# Side-chain swaps in a nanobody against Treponema Prp

The starting design is a 122-residue nanobody (VHH) modelled against the ribosomal processing cysteine protease Prp from Treponema.

Target sequence: MTEVTLSCGRNGAVKTCEANGHACSSRKGSDVVCAAVSALLKTAMLVLSHTENVAFDADVSARGKLAFRADMQENLGGPDKIEAESRLRCVADFIRSGVSSVSDEYPGYVLLRENTIG

Starting design: QVQLVESGGGLVQPGGSLRLSCAASGFSLSNSLKGWYRQAPGKQRELVARFLTEDLTYYADSVKGRFTISGDNAKNTVYLQMNSLKPEDTAVYYCNADGSPEGWSGPIERYWGQGTQVTVSS

Backbone model:
Amino acid sequence: MTEVTLSCGRNGAVKTCEANGHACSSRKGSDVVCAAVSALLKTAMLVLSHTENVAFDADVSARGKLAFRADMQENLGGPDKIEAESRLRCVADFIRSGVSSVSDEYPGYVLLRENTIG
Amino acid sequence: QVQLVESGGGLVQPGGSLRLSCAASGFSLSNSLKGWYRQAPGKQRELVARFLTEDLTYYADSVKGRFTISGDNAKNTVYLQMNSLKPEDTAVYYCNADGSPEGWSGPIERYWGQGTQVTVSS
Repeated sequence: MTEVTLSCGRNGAVKTCEANGHACSSRKGSDVVCAAVSALLKTAMLVLSHTENVAFDADVSARGKLAFRADMQENLGGPDKIEAESRLRCVADFIRSGVSSVSDEYPGYVLLRENTIG
Repeated sequence: QVQLVESGGGLVQPGGSLRLSCAASGFSLSNSLKGWYRQAPGKQRELVARFLTEDLTYYADSVKGRFTISGDNAKNTVYLQMNSLKPEDTAVYYCNADGSPEGWSGPIERYWGQGTQVTVSS
């Protein structure tokens, strides 16, 4: 089973996301679920890498682990803060919706865990 | 303790090439989102390129096809190869990197170098 842990701030902005156990298993269909989850997270990372005023890093070095974290830069105000928060909320919603869709199509293959930080 | 040091700037004629380097100390660039920005006199600083991996690379439209960002993890260094330089490329070029000297458990910050001047002139 692939476990996706999504942690957000109180404003719904993504803070961290981690997928564990997404390495392919011998279970039929697990390679499709693994590929779908990887695509969702890598696409989120691509969006964040283009997002102004968001600091971002990732851990892609370990087999079976894919993780990233993001935060708004300090001392943002006005339109820049609104834009960064909106982008980070959109990424969280993208991951939540995407993982839920995979779970609906492949019951018992992926688990989404959500936390609120702060 | 974290330091980013740019080098490789200079004066070049239109159509020429330069290679900028940014060496980091105090943390590893291997997992960091790395970037180059530039600021021309009287203008706001603008993003030129960002790089995390080959699959996660961005270029501003004004430099696509002419500039290439790359990294060397063994030297903890990021590069910007600038070809077909134009007068509008004249600016101070700054590197940046996102990360933490404390590694994954520490807070993420964006660090900047001091800048290196690039001048493209006849």

Residues are numbered sequentially along each chain, without an antibody numbering scheme. All structures are computed, and every statement about binding rests on a prediction for the interface, not on a measurement.

The nanobody sits across a helix and the strands beside it. On the helix, binder L56 in CDR2 rests against target M45 and L46, binder Y58 meets target H50, and binder R50 hydrogen-bonds to the backbone of target S49. From CDR1, L33 lies against target S49 and F56, while N31 touches target A58.

CDR3 covers the strands. Its W104 spreads over target D57 to D59 and A67 to R69, and its I108 lies on target A55, R69 and A70. Binder D98 and R110 hydrogen-bond to the backbones of target F56 and V54, respectively, and the backbones of binder G103, W104 and G106 bond to target R69.

Each round makes one swap in the template, the best design so far, and is judged against it.

## Round 1: Y58F

Y58F in CDR2 leaves predicted affinity about the same. Phenylalanine rests against target H50 as tyrosine does, and elsewhere binder D98 gains contact with target F56. The ring appears able to serve this part of the helix without its hydroxyl. The template keeps Y58.

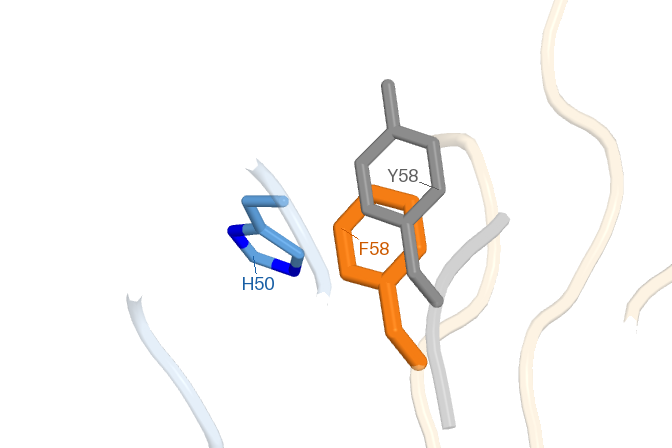
Y58F beside target H50, with the old side chain in gray, the new one in orange and the target in blue. In every panel, a dashed line is a polar contact in that particular model; some don't hold up in repeat predictions, and the text doesn't count them.

## Round 2: I108L

With I108L in CDR3, the nanobody is predicted to bind better. Leucine keeps isoleucine's contacts with target A55, R69 and A70 and also reaches F56 and D57. The two side chains are equally large and both nonpolar, but leucine branches one carbon farther from the backbone. That shape probably fits more snugly across the two strands. L108 enters the template.

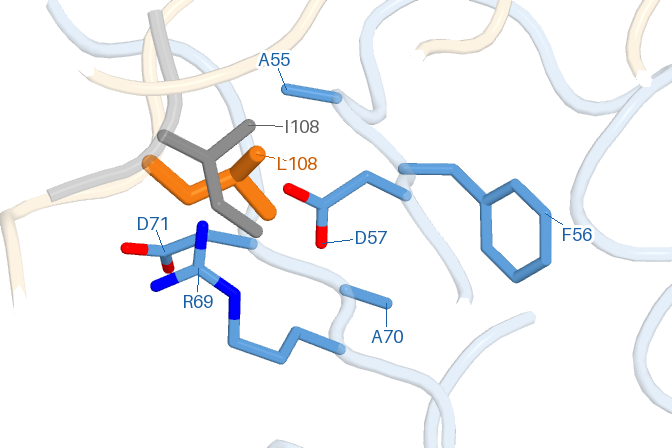
I108L among target A55, F56, D57, R69, A70 and D71.

## Round 3: N31F

N31F in CDR1 is expected to have no real effect on affinity. In the template, N31 leans on target A58 and forms a hydrogen bond with it, backbone to backbone. Phenylalanine preserves the bond and shifts its side-chain contact to target D59. The large ring seems to be accommodated without finding anything more useful, and N31 stays.

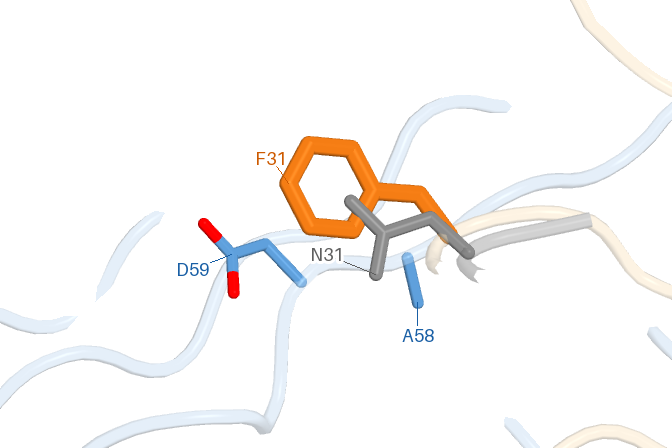
N31F next to target A58 and D59.

## Round 4: N31T

Predicted binding also holds steady with N31T. Threonine retains the backbone bond and the contact with target A58, and touches D59 as well. In CDR2, binder D55 gains a salt bridge to target K42, yet these additions bring no net benefit. The backbone bond, available to each residue tried here, may matter more than the side chain. The template is unchanged.

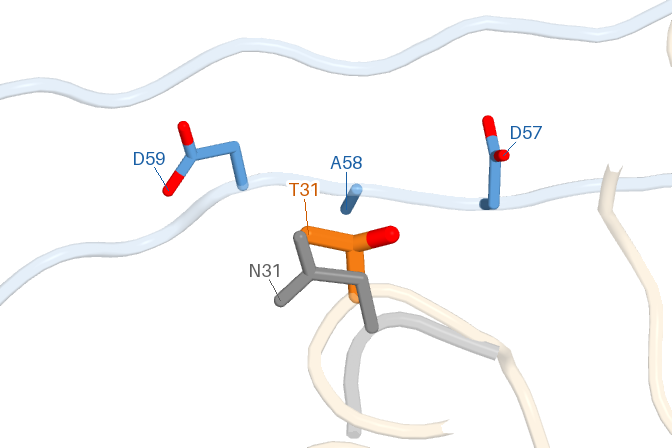
N31T with target D57, A58 and D59.

## Round 5: L108Y

L108Y is predicted to destabilize the complex severely. Leucine nestles against target A55, F56, D57, R69 and A70, whereas the tyrosine variant cannot be placed reliably on the target, so it has no contacts to interpret. A plausible cause is that the long, rigid ring does not fit where leucine does. L108 is retained.

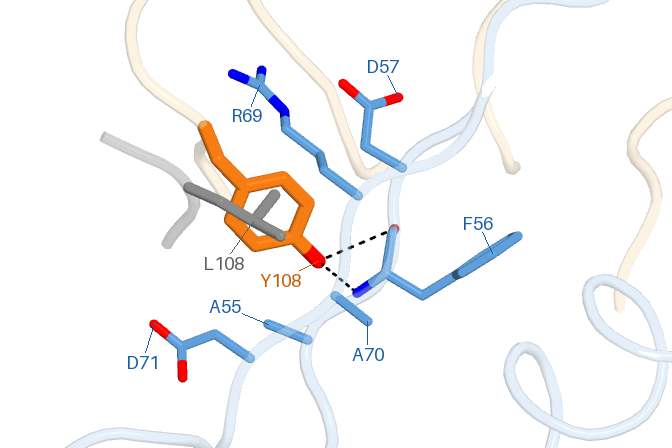
L108Y with target A55, F56, D57, R69, A70 and D71.

## Round 6: G106S

G106S in CDR3 makes little difference to predicted affinity. Serine keeps glycine's backbone hydrogen bond to target R69. Nearby, binder S100 gains a bond to R69, and binder W104 gains one to target D57 while losing its backbone bond to R69. The loop appears to rearrange its polar contacts at no overall gain or cost. G106 remains.

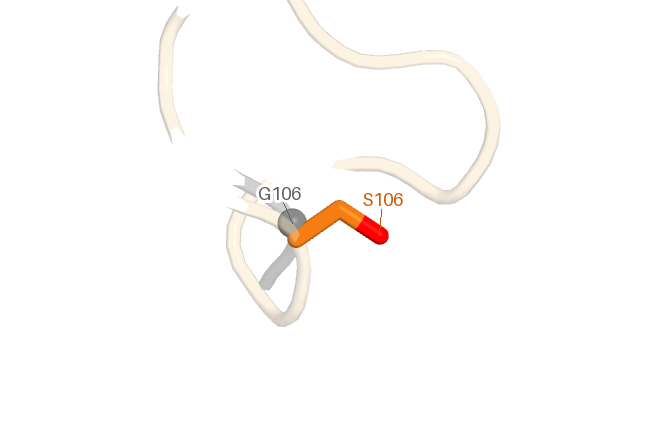
G106S, with no target residue near enough to be drawn.

## Round 7: G106M

The bulkier G106M is likewise predicted to bind about as well as the template. The backbone bond to target R69 persists, and binder S100 and W104 again pick up bonds to target R69 and D57, respectively. Framework residue L47 also meets target H50. Since glycine, serine and methionine all fare alike, position 106 probably works through its backbone, with the side chain clear of the target. The swap is not kept.

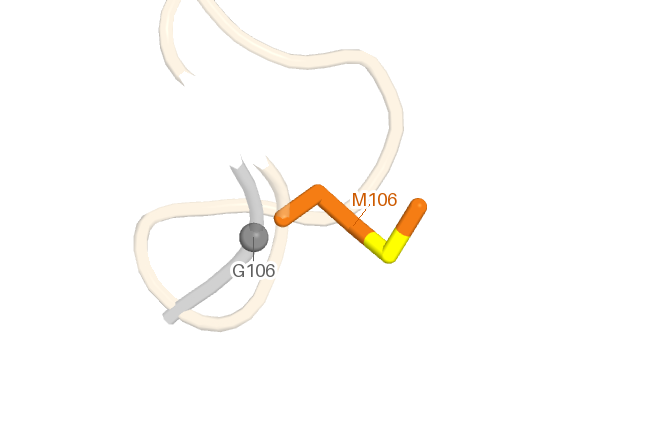
G106M, where no target residue lies close enough to show.

## Round 8: G99A

G99A in CDR3 is expected to reduce affinity. Glycine and alanine both only graze target D57, so the contacts do not explain the loss. Glycine allows backbone angles and tight turns that alanine disfavors, and the loop may need that freedom here. The template keeps G99.

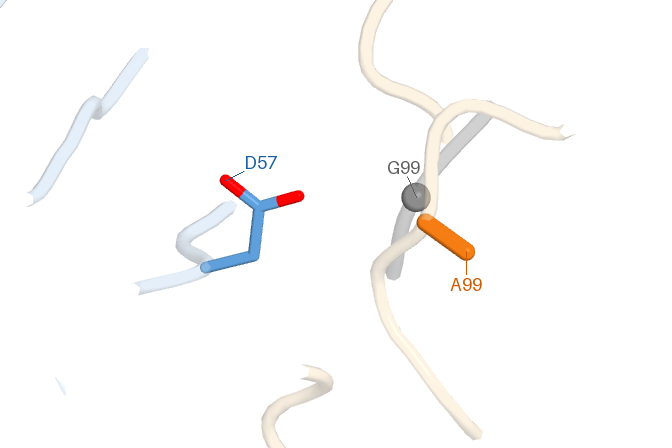
G99A near target D57.

## Round 9: L108E

Predicted affinity decreases sharply with L108E. As with tyrosine, no dependable binding arrangement emerges to compare with leucine's fit across the strands. Glutamate would put a negative charge against target A55 and F56 and near the acidic D57. The cost of shedding its water there probably outweighs any attraction to target R69. L108 stays.

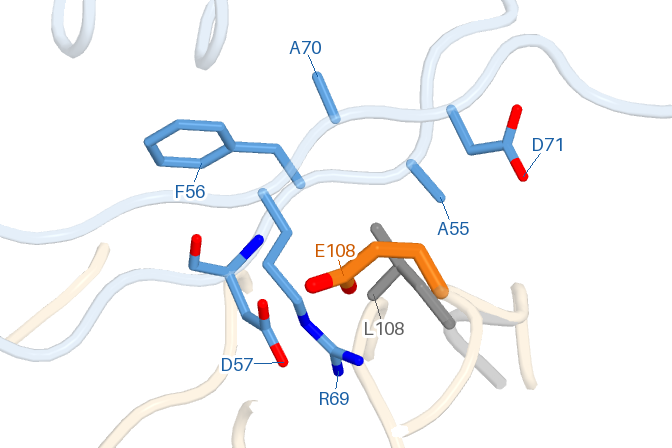
L108E, with the variant overlaid on the template's pose, among target A55, F56, D57, R69, A70 and D71.

## Round 10: L33I

L33I in CDR1 is predicted to be neutral for binding. Isoleucine lies against target S49 and F56, just as leucine does. Around it, binder L47 meets target H50, binder R50 settles against target S49 and binder D55 pairs with target K42, while binder N31 stops leaning on target A58. Branching made a difference at position 108, but this site seems indifferent to it. L33 remains for the next round.

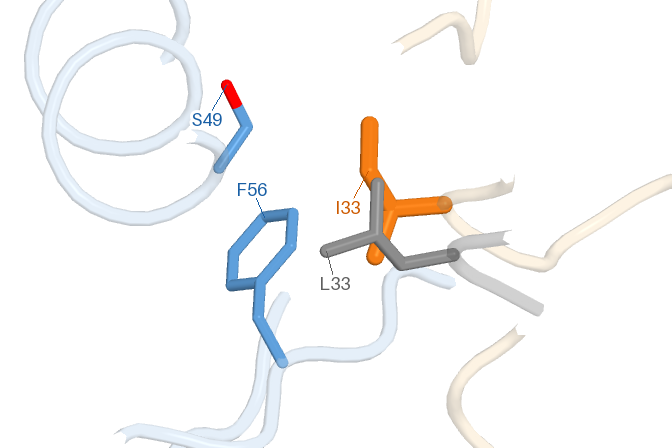
L33I against target S49 and F56.

## Round 11: D98N

D98N in CDR3 is predicted to diminish binding. Asparagine still touches target F56 and bonds to its backbone, but loses aspartate's contact with target A55. Binder R110 now lies against A55 and gives up its bond to the backbone of target V54, and binder N31 loses its packing against target A58.

The two side chains are nearly the same shape, which points to charge or hydrogen-bonding ability. The carboxylate may be the stronger acceptor for the target's backbone, or it may help position R110. D98 is retained.

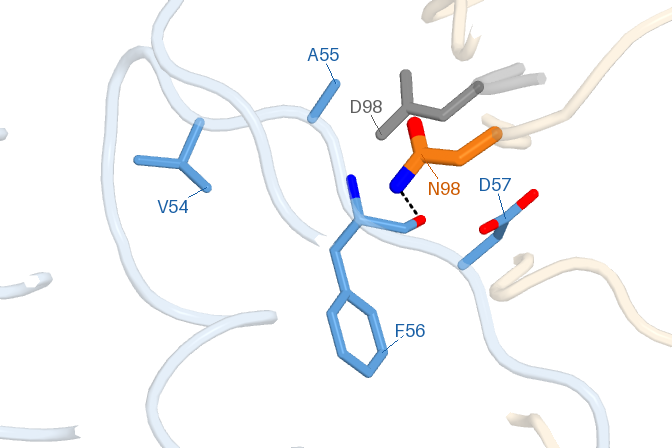
D98N alongside target V54, A55, F56 and D57.

## Round 12: L108R

The L108R variant is predicted to bind worse. Arginine keeps leucine's contacts with target A55, F56, D57 and R69 and trades A70 for D71. It forms a salt bridge with D57 and a backbone hydrogen bond to D71, but also brings its positive charge close to R69. Binder G106 loses its backbone bond to that same target arginine.

Repulsion and a disturbed loop likely outweigh the new polar contacts. Taken with the tyrosine and glutamate results, this suggests a site suited to a compact nonpolar side chain. The template keeps L108.

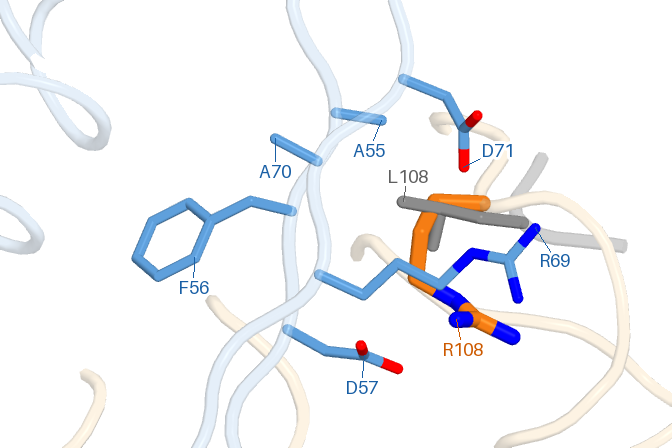
L108R surrounded by target A55, F56, D57, R69, A70 and D71.

## Round 13: L33N

L33N is expected to enhance affinity. Asparagine preserves leucine's contacts with target S49 and F56 and adds a hydrogen bond to the backbone of S49. Elsewhere, binder L47 and R50 come against target H50, and binder R110 against target A55.

Near the end of a helix, backbone carbonyls often lack partners. A short amide can supply one while filling about the same space as leucine, which neither leucine nor isoleucine can offer. That bond is a likely source of the gain, though the neighboring adjustments may contribute. N33 joins L108 in the template.

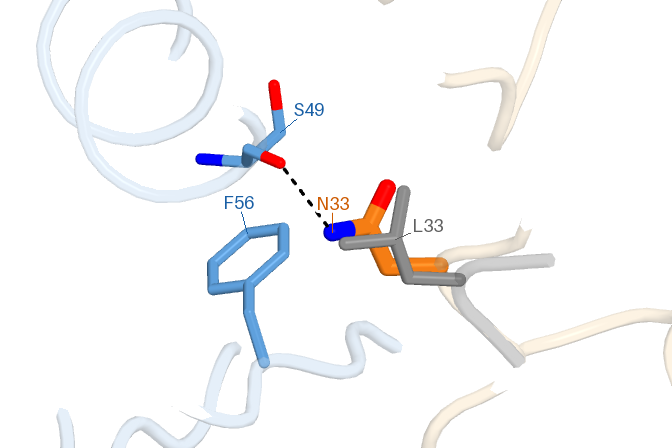
L33N next to target S49 and F56.

## Round 14: N33K

N33K is predicted to diminish binding greatly. Lysine still touches target S49 and F56 and still bonds to the S49 backbone. It also bonds to the backbones of target L48 and V54, and its own backbone pairs with that of F56.

The contacts look richer and so do not account for the outcome. One possibility is that enclosing a long, charged side chain between helix and strand costs more than neutral backbone groups can repay. The uncharged leucine, isoleucine and asparagine would all avoid that penalty. N33 stays.

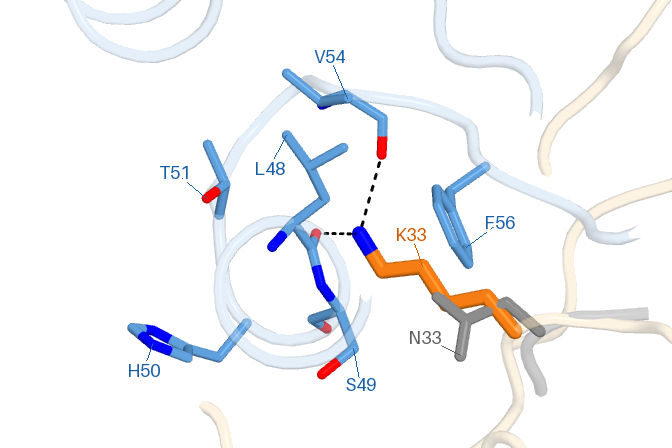
N33K among target L48, S49, H50, T51, V54 and F56.

## Round 15: N31Q

Predicted affinity is essentially unchanged by N31Q. The backbone bond to target A58 survives, while the longer amide moves off A58 to touch target D59 and hydrogen-bond with it. Such a bond, if exposed, may merely replace one with water. As with phenylalanine and threonine, reaching D59 earns nothing, and N31 is kept.

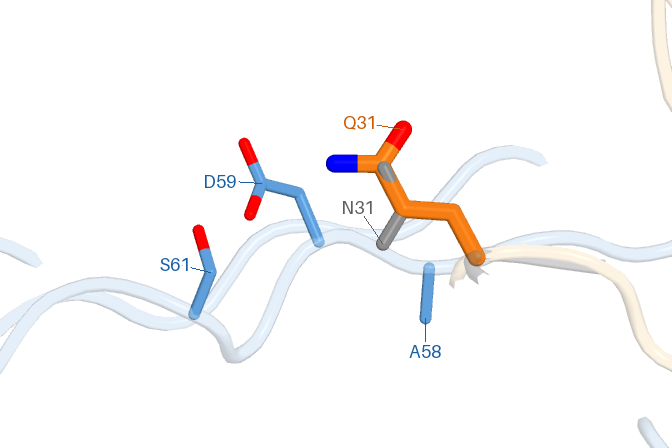
N31Q with target A58, D59 and S61.

## Round 16: Y58S

Y58S is predicted to destabilize the complex. Tyrosine rests against target H50, but serine only brushes H50 and L46, and a new contact between binder N31 and target D59 does not compensate. Losing only the hydroxyl was harmless in round 1, so the ring is probably what this part of the helix needs. The template keeps Y58.

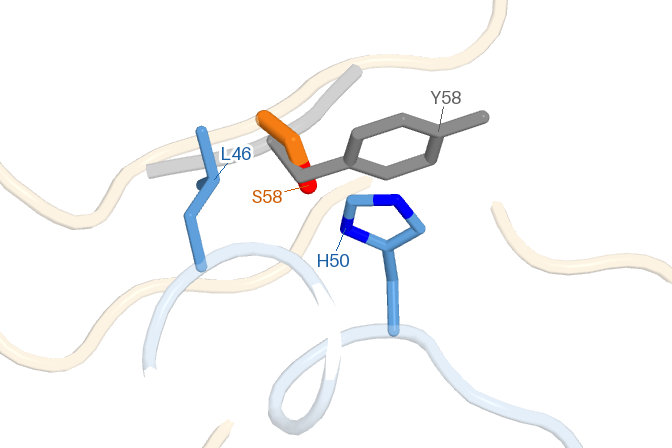
Y58S near target L46 and H50.

## Round 17: T53A

T53A in CDR2 neither raises nor lowers predicted affinity appreciably. Threonine makes only glancing contact with target V60, and alanine has no consistent contact at all. The position seems peripheral, with little to lose from trimming. T53 remains.

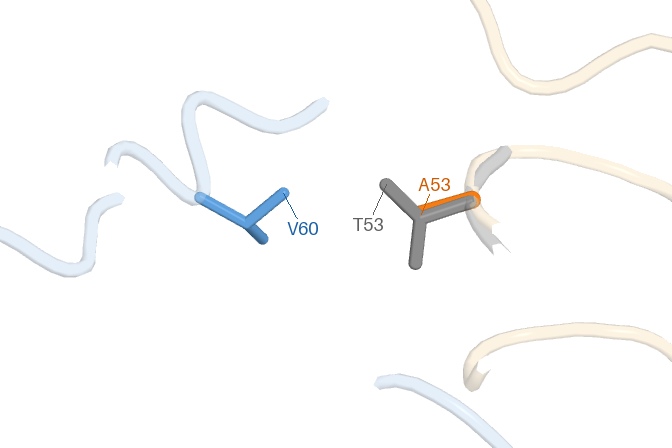
T53A near target V60.

## The resulting design

The best design overall is the template from round 13, carrying I108L and L33N.

Final design: QVQLVESGGGLVQPGGSLRLSCAASGFSLSNSNKGWYRQAPGKQRELVARFLTEDLTYYADSVKGRFTISGDNAKNTVYLQMNSLKPEDTAVYYCNADGSPEGWSGPLERYWGQGTQVTVSS

It is predicted to bind far better than the starting design, although confidence in its modelled interface is only moderate. That model also shows binder L52 against target F56 and A58, framework L47 against target H50, and a salt bridge from binder D55 to target K42.

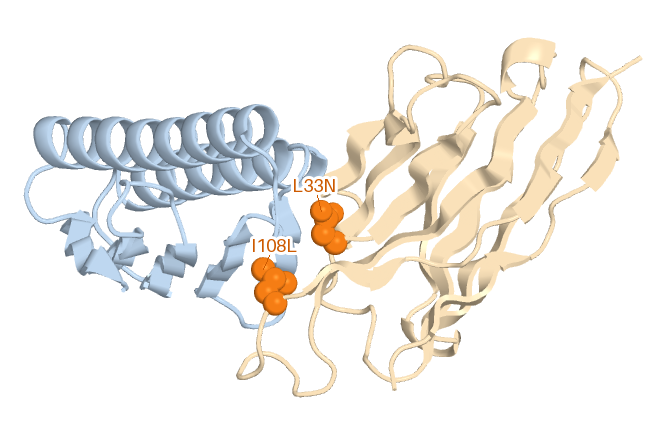
The whole final complex, with the target in pale blue, the binder in pale orange and the side chains that differ from the start as orange spheres.

## What this target wants from a binder

On the strands, the predictions favor leucine at binder position 108, ahead of isoleucine, to cover target A55 to D57, R69 and A70. They also favor aspartate at 98, facing the target F56 backbone, and glycine at 99. On the helix, they favor a short, neutral hydrogen-bond donor, asparagine, at binder position 33 for the target S49 backbone, and an aromatic ring at 58 against target H50.

Binder W104, R50, L56 and R110 hold their places from the starting model to the final one, but none was swapped, so their importance is inferred from contacts alone. Binder positions 31, 53 and 106 tolerate every replacement tried, without predicted gain.

The predictions argue most strongly against tyrosine or glutamate at 108 and lysine at 33. They also disfavor arginine at 108, removing the charge at 98, adding a methyl at 99 and shrinking 58 to serine. Extra hydrogen bonds and salt bridges are no guarantee of better predicted binding here, where the modelled gains come from side chains of similar size with a better shape or a well-placed neutral donor.